# A minibinder at the helical surface of PcaC

The target was PcaC from Campylobacter.

Target sequence: MKDTTTQENRKIKGREIQNTIFGEANITKMIESTPEDKAFINDFLSANCFGDYYTRMGLDLKTRELLTLVYLISLGGLDNQVKAHIQGNLNMGQSRKDLLNIIAALIPYIGYPKALNALNLLDDIKK

Starting binder sequence: SDESDAGLDEMNEAELWARLGRLYEKFEPLKDQLDRNGIDDDLIVGLPPAIIEAVEMGDLKGAIRIANRLVRRARRLLQ

The two are predicted to dock like this:
């Protein structure tokens, strides 16, 4: 798929990227568990975030996934999303050691409590 | 209109979700037109993640405000 000038093609591209980062089974479960009246949000996420935003500005998927994780940790209160993106980073080839060092490097900017929470979430994820 | 920030404080959760869905439906063809015209705009690309983040934080009113900006921006760029 090379043409992203339609929403359907952006969605197809985005789903391929989501499957690469998070695993097809996980993405299928997310889609199947979303109520019908909210299903559009999955299409928007796939097409316009992963199929458009994630594919731009010269950043590879590994770098993109790391930026998303750092941002979510910094916001606070998004434990489920942080867990998903920790797994996404591991799937993209970040080592647990590197993630530990990256999260620790956030302490001067976001404070120790948010960083410790992220480290605990990393410990909760097997692998 | 659905592209206005007015009246959001009076809407329940179901109404907020419906409003957001209608804004998505409006944006879809606009994005197609922007891409076909070769218009590469930083806000059109960068606002969708911000909308998703607002939804994930439970801030549906914030998500709608950003989506209004997205739709308005898309229309302006196509003028």
């Amino acid at each position: 798929m090379k043409d992203t000038t339609t929403q359907e093609n952006r969605k197809i591209k985005g789903r391929e990227i989501q499957n690469t980062i998070f695993g097809e089974a996980n993405i299928t479960k997310m889609i199947e568990s979303t109520p019908e009246d909210k299903a559009f949000i999955n299409d928007f996420l796939s097409a316009n975030c992963f199929g458009d935003y994630y594919t731009r500005m010269g950043l590879d998927l590994k770098t993109r996934e790391l930026l998303t994780l750092v941002y979510l940790i910094s916001l606070g209160g998004l434990d489920n999303q942080v867990k998903a993106h920790i797994q996404g980073n591991l799937n993209m080839g970040q080592s647990r050691k590197d993630l530990l060092n990256i999260i620790a490097a956030l302490i001067p900017y976001i404070g120790y409590p948010k960083a410790l929470n992220a480290l605990n979430l990393l410990d909760d994820i097997k692998k | 209109s659905d592209e206005s920030d007015a009246g959001l404080d009076e809407m329940n959760e179901a109404e907020l979700w419906a409003r957001l869905g209608r804004l998505y439906e409006k944006f879809e063809p606009l994005k197609d037109q922007l891409d076909r015209n070769g218009i590469d705009d930083d806000l059109i690309v960068g606002l969708p993640p911000a909308i998703i983040e607002a939804v994930e934080m439970g801030d549906l009113k914030g998500a709608i405000r950003i989506a209004n900006r997205l739709v308005r921006r898309a229309r302006r760029l196509l003028q």

All structures and outcomes described here were computed, with predicted complexes judged at their interface, and none was measured.

## Contacts along the first and second helices

The first candidate combined D32H and I52V. In the binder's first helix, D32 touched target T6, hydrogen-bonded to the Q7 backbone and formed a salt bridge with R10. In the second, I52 lay against target I41, F44, L45 and C49. The candidate ranked lower than the starting design, which remained the baseline. H32 had only a hydrogen bond to the target's T5 backbone, and V52 no longer reached I41. Either the lost charge pairing or the reduced hydrophobic contact could have been responsible.

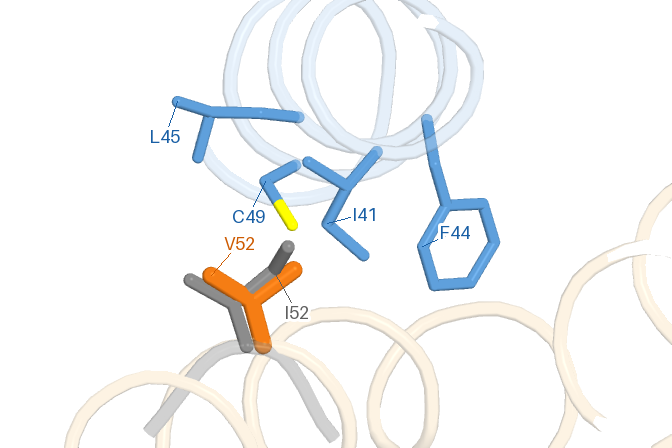
I52V beside target I41, F44, L45 and C49, with the old side chain gray, the new one orange and target residues blue. The close-ups each come from a single predicted structure, whose polar contacts are dashed; the text counts only contacts that most of the models share.

Next came G21K and E53I. G21, in the first helix, grazed target F40, while E53, in the second, touched and hydrogen-bonded to target Y71. This pair ranked higher and became the baseline. K21 rested against F40, and I53 met Y71 and L75. Binder D42 also gained a salt bridge to target R56, while I52 lost touch with I41. Added nonpolar contact, from the lysine's carbon chain or the isoleucine, probably helped.

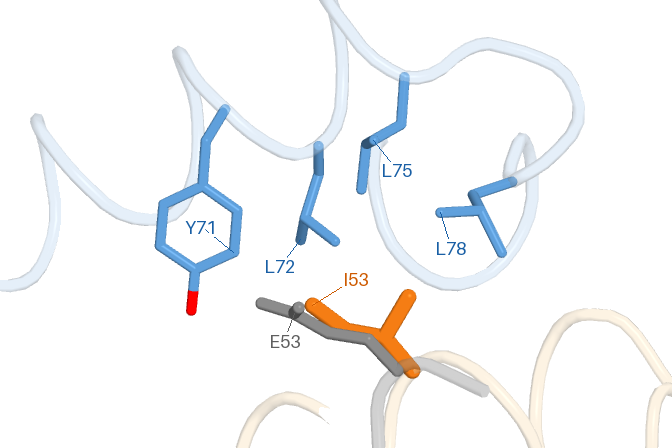
E53I near target Y71, L72, L75 and L78.

E28I altered a first-helix residue touching target Q7, and D40E lengthened a loop residue paired with target R56. The ranking held level, so neither was kept. Both contacts survived, suggesting tolerant sites, although the bridge from binder D42 disappeared.

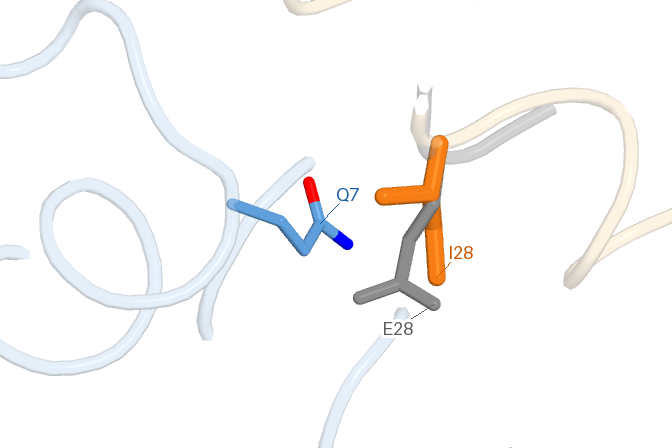
E28I beside target Q7.

L20S replaced a first-helix leucine lying against target F40, and L70Y a third-helix leucine skimming target F44. The candidate ranked lower. S20 still touched F40, Y70 had no lasting contact, and D42 lost its bridge. Serine offers an aromatic ring little nonpolar surface, a plausible cost, though the tyrosine may have contributed.

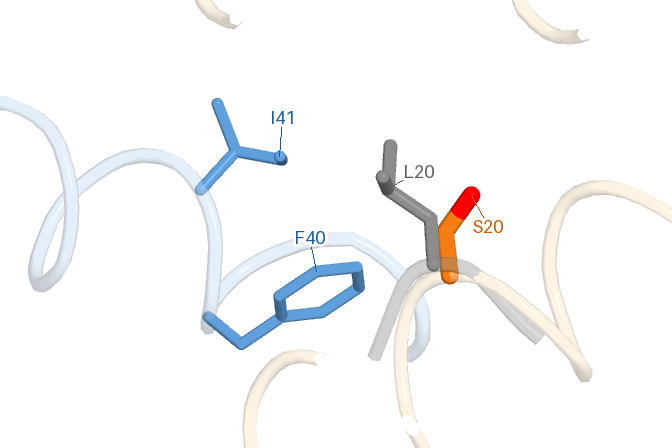
L20S near target F40 and I41.

## The charged edge and the outlying positions

K31L and E56D followed. Binder K31 touched target R10 and formed a salt bridge with target D52; binder E56, in the second helix, touched target Q81. The baseline stood, as the ranking hardly changed. L31 retained R10 and D56 retained Q81, while the bridges from binder positions 31 and 42 vanished. Neither bridge appeared essential.

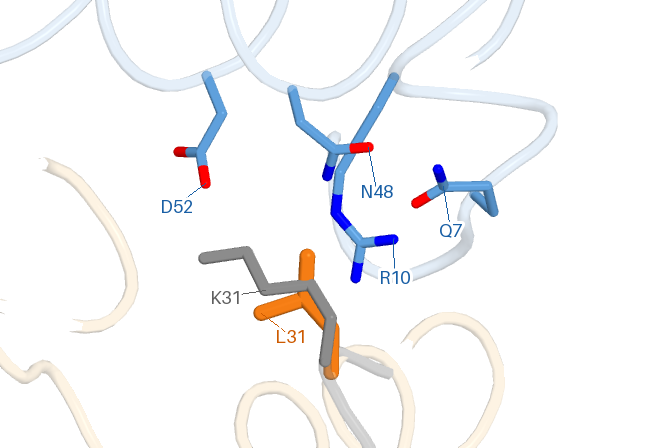
K31L among target Q7, R10, N48 and D52.

L8V, in a binder loop, and A67G, in the third helix, changed residues with no persistent hold on the target. They ranked alongside the baseline and were dropped. Their replacements also stayed out of the interface, which probably explained the indifference.

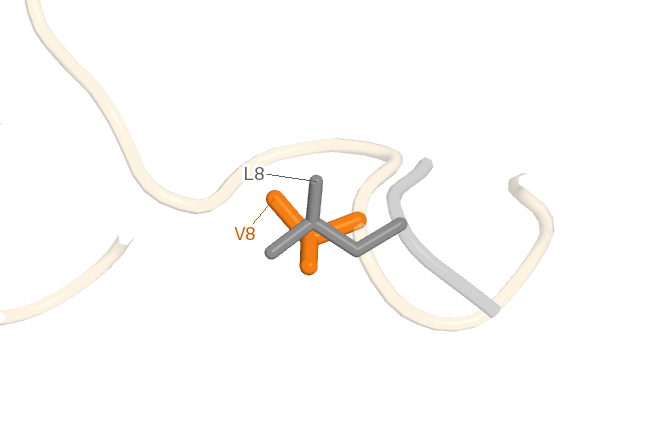
L8V, with no target residue near enough to draw.

Another candidate paired E56M, at the contact with target Q81, with G62R, at a third-helix position off the interface. It ranked higher, and both substitutions entered the baseline. M56 still touched Q81, and R62 found no regular partner. Binder D42 lost its bridge, and K31 sat near the similarly charged target R56. These contacts did not explain the gain. Removing an acid near Q81 may have helped, as may replacing a helical glycine.

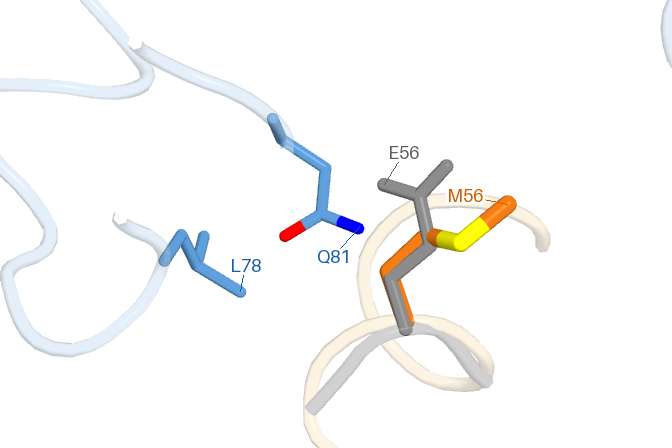
E56M beside target L78 and Q81.

## The first helix against target Q7, R10 and F40

K21I changed a residue resting on target F40, while D32E extended the aspartate engaging target T6, Q7 and R10. Together they ranked lower. I21 kept F40, and E32 kept T6 and the Q7 backbone, but the salt bridge to R10 was gone. Binder Y24 also lost its hydrogen bond to Q7, and K31 approached the positive R10. Since histidine had forfeited the same bridge, aspartate's charge and short reach may both have mattered, although neither replacement was tested alone.

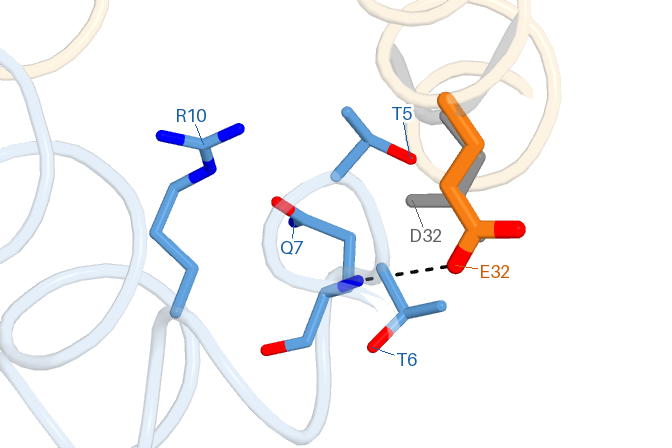
D32E among target T5, T6, Q7 and R10.

Y24H and E28Q both involved neighbors of target Q7; Y24 hydrogen-bonded to it and also lay against target F40 and F44. The result was effectively a tie, and the baseline stayed. H24 lost the bond but kept both phenylalanines, Q28 still met Q7, and binder D42 regained its bridge. Ring contact seemed more important here than the hydroxyl.

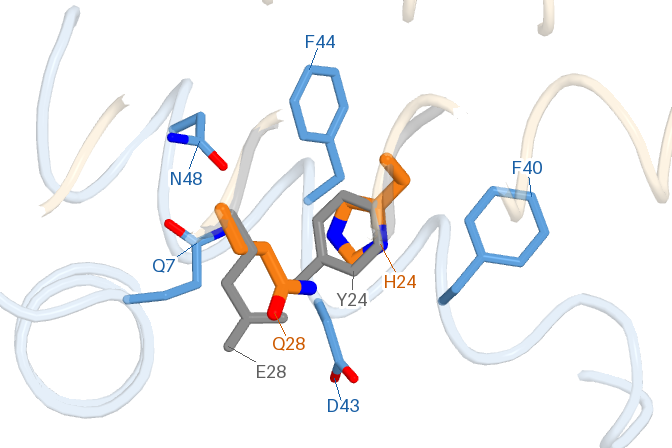
Y24H and E28Q near target Q7, F40, D43, F44 and N48.

## The second helix and nearby positions

V45I enlarged a second-helix residue touching target Y53 and R56, and I64T changed a third-helix residue outside the interface. The candidate ranked about equally and was set aside. I45 kept the same partners, so its extra carbon apparently added little, even with binder L70 now meeting target F44.

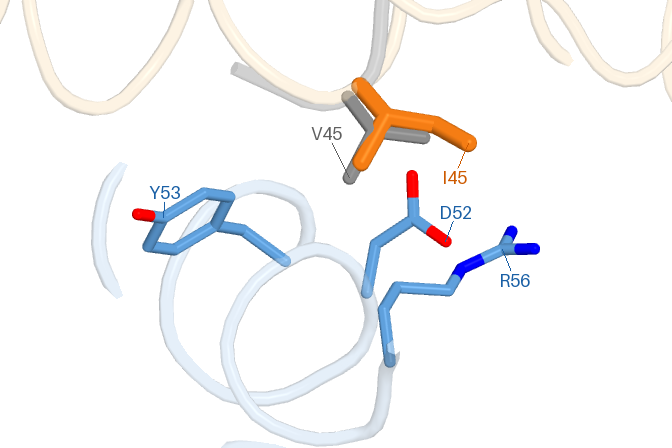
V45I beside target D52, Y53 and R56.

D40G removed the loop carboxylate paired with target R56, and I51V shortened a second-helix residue against target F44. No clear shift in rank followed, and neither was adopted. G40 lost its contact, V51 kept F44, and binder I52 recovered target I41. The loop's salt bridge looked dispensable, unless that recovery offset its loss.

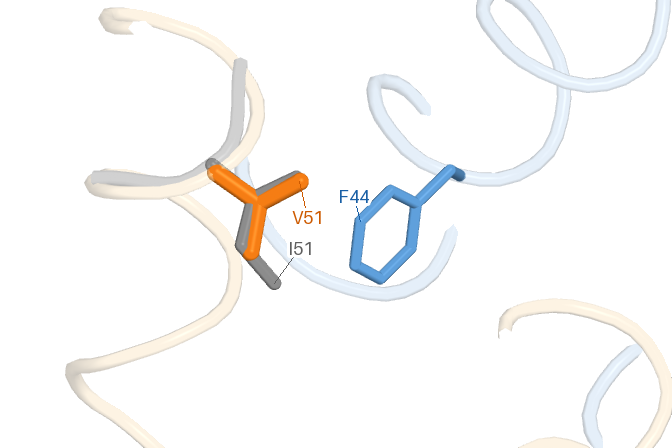
I51V beside target F44.

L8I revisited the noncontacting loop position, together with M56Q at the contact with target Q81. This candidate matched the baseline without replacing it. I8 remained uninvolved and Q56 still met Q81. Methionine itself therefore seemed unnecessary, consistent with the earlier gain arising from loss of the acid or from G62R.

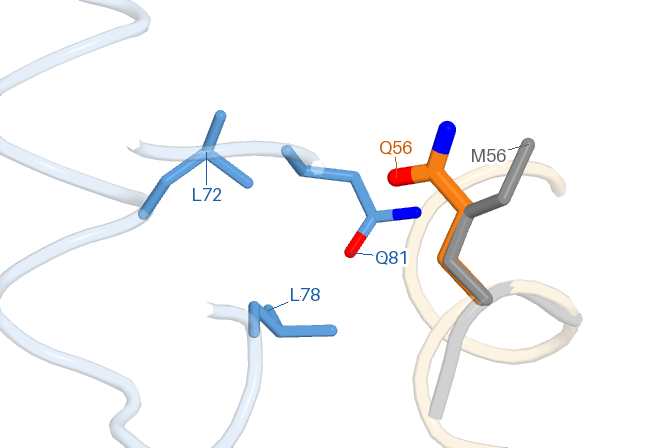
M56Q near target L72, L78 and Q81.

V45I, at target Y53 and R56, returned with I53V, whose original isoleucine touched target Y71. The ranking was essentially unchanged, as was the baseline. Both residues preserved their partners, suggesting that either branched side chain served at these sites.

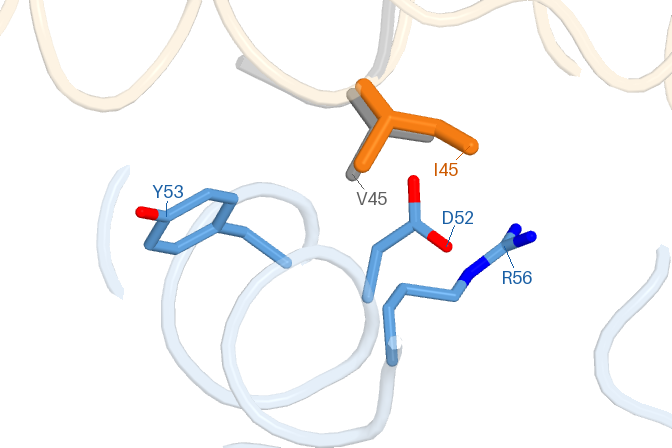
V45I near target D52, Y53 and R56.

## The first helix's face toward target Q7 and F44

F27I replaced a ring lying against target F44, and E28Q neutralized the neighbor of target Q7. The pair ranked level with the baseline and went no further. Both contacts persisted, and binder V55 reached target I41. An aliphatic side chain apparently sufficed at position 27.

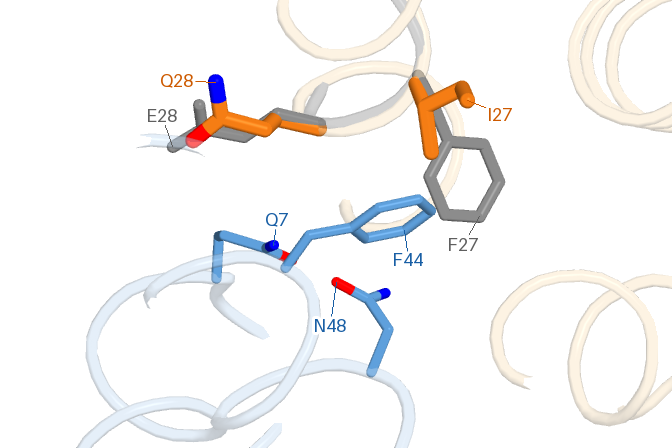
F27I and E28Q near target Q7, F44 and N48.

E28S and K31S shortened the neighbor of target Q7 and the lysine that touched target R10, paired with D52 and lay near R56. Rank was little affected, so the baseline continued. S28 only brushed Q7 and R10, while S31 hydrogen-bonded to both. Those bonds and relief from charge repulsion may have balanced the lost salt bridge.

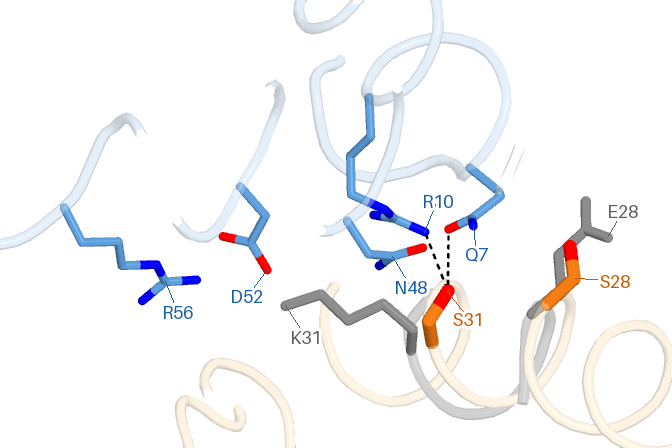
E28S and K31S among target Q7, R10, N48, D52 and R56.

K21Y, at the contact with target F40, was tried with E28Q, beside target Q7. The candidate ranked neither higher nor lower and was not retained. Y21 and Q28 kept those partners, implying that position 21 did not require a positive charge.

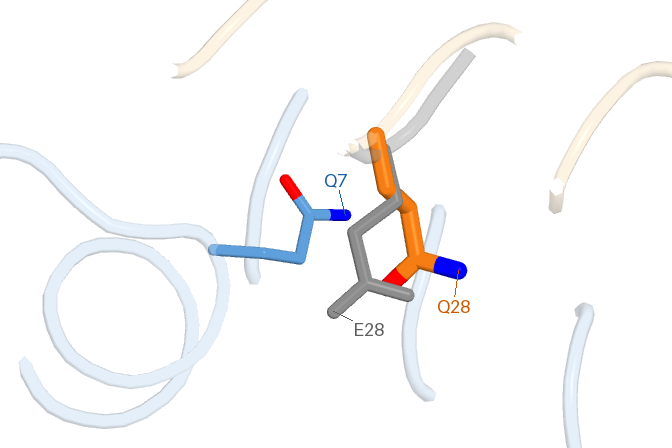
E28Q beside target Q7.

## Nonpolar contacts around target F44 and Y53

G46F and I51D altered the second helix, where G46 grazed target Y53 and I51 lay against target F44. Their rank was comparable to the baseline's, which stayed in place. F46 met target Y53 and M57, whereas D51 scarcely reached F44. Binder E28 gained a salt bridge to target R10 and a hydrogen bond to N48, and Y24 exchanged its Q7 bond for contact with I41. Gains and losses may have cancelled.

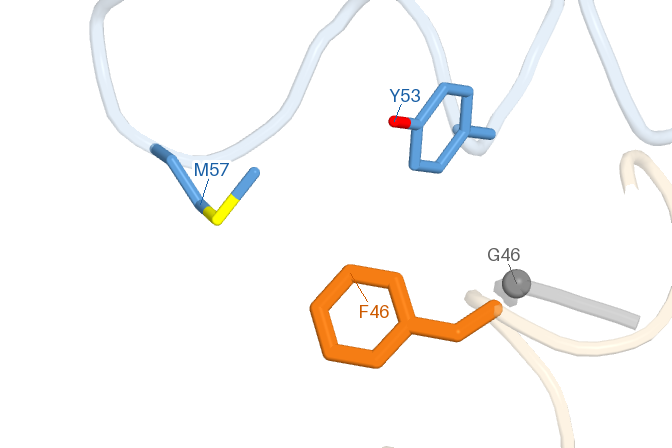
G46F beside target Y53 and M57.

L20K and I52M replaced the leucine against target F40 and the isoleucine against target F44, L45 and C49. This combination ranked lower. K20 still touched F40 and M52 added I41, but binder F27 lost F44. As with the earlier serine and valine, the cause could have been polarity at position 20, a poorer fit at position 52, or both.

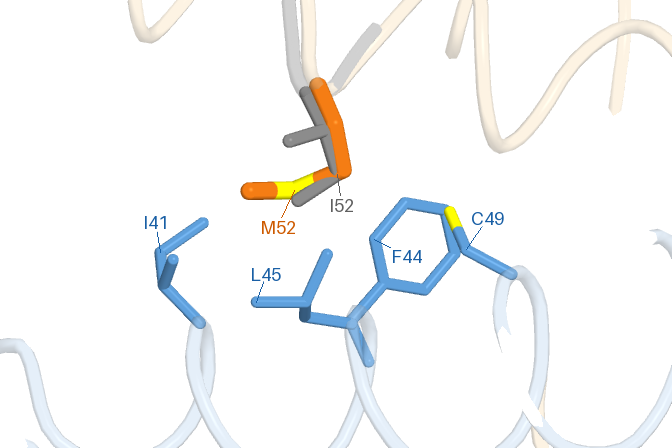
I52M among target I41, F44, L45 and C49.

## The complex as a whole

The best design carried G21K, E53I, E56M and G62R. It ranked far higher than the start, and its interface was predicted with confidence.

Final binder sequence: SDESDAGLDEMNEAELWARLKRLYEKFEPLKDQLDRNGIDDDLIVGLPPAIIIAVMMGDLKRAIRIANRLVRRARRLLQ

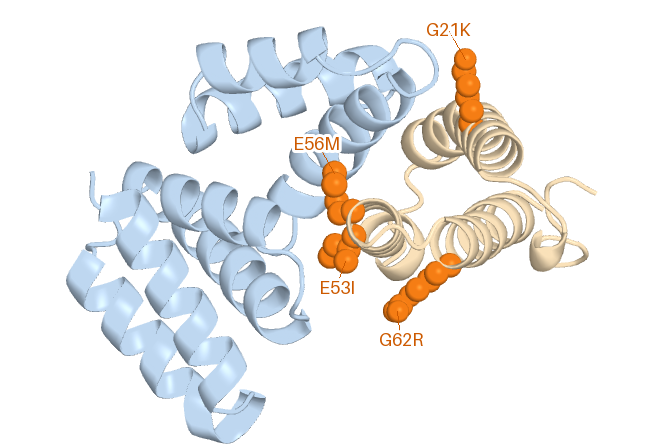
The final complex, with the target pale blue, the binder pale orange and side chains differing from the start as orange spheres.

The predictions favored broad nonpolar coverage of the target's helices. Binder W17, L20, Y24 and the carbon chain of K21 covered target F40. Y24, F27, P48, I51 and I52 surrounded target F44, while V45 and P49 met target Y53. Of these, W17 and the prolines were never varied. At the polar edge, binder D32 and D35 paired with target R10.

The favored choices were leucine at binder position 20, aspartate at 32 and isoleucine at 52. Replacing any of them accompanied a lower rank and is best avoided, although every such substitution came with another. The predictions also favored a substantial side chain at 21, a branched hydrophobic one at 53 against target Y71, and an uncharged one at 56 beside target Q81, with arginine at 62 a possible indirect contributor. Positions 28, 31 and 40 tolerated varied chemistry, so their salt bridges to the target appeared less valuable than those priorities.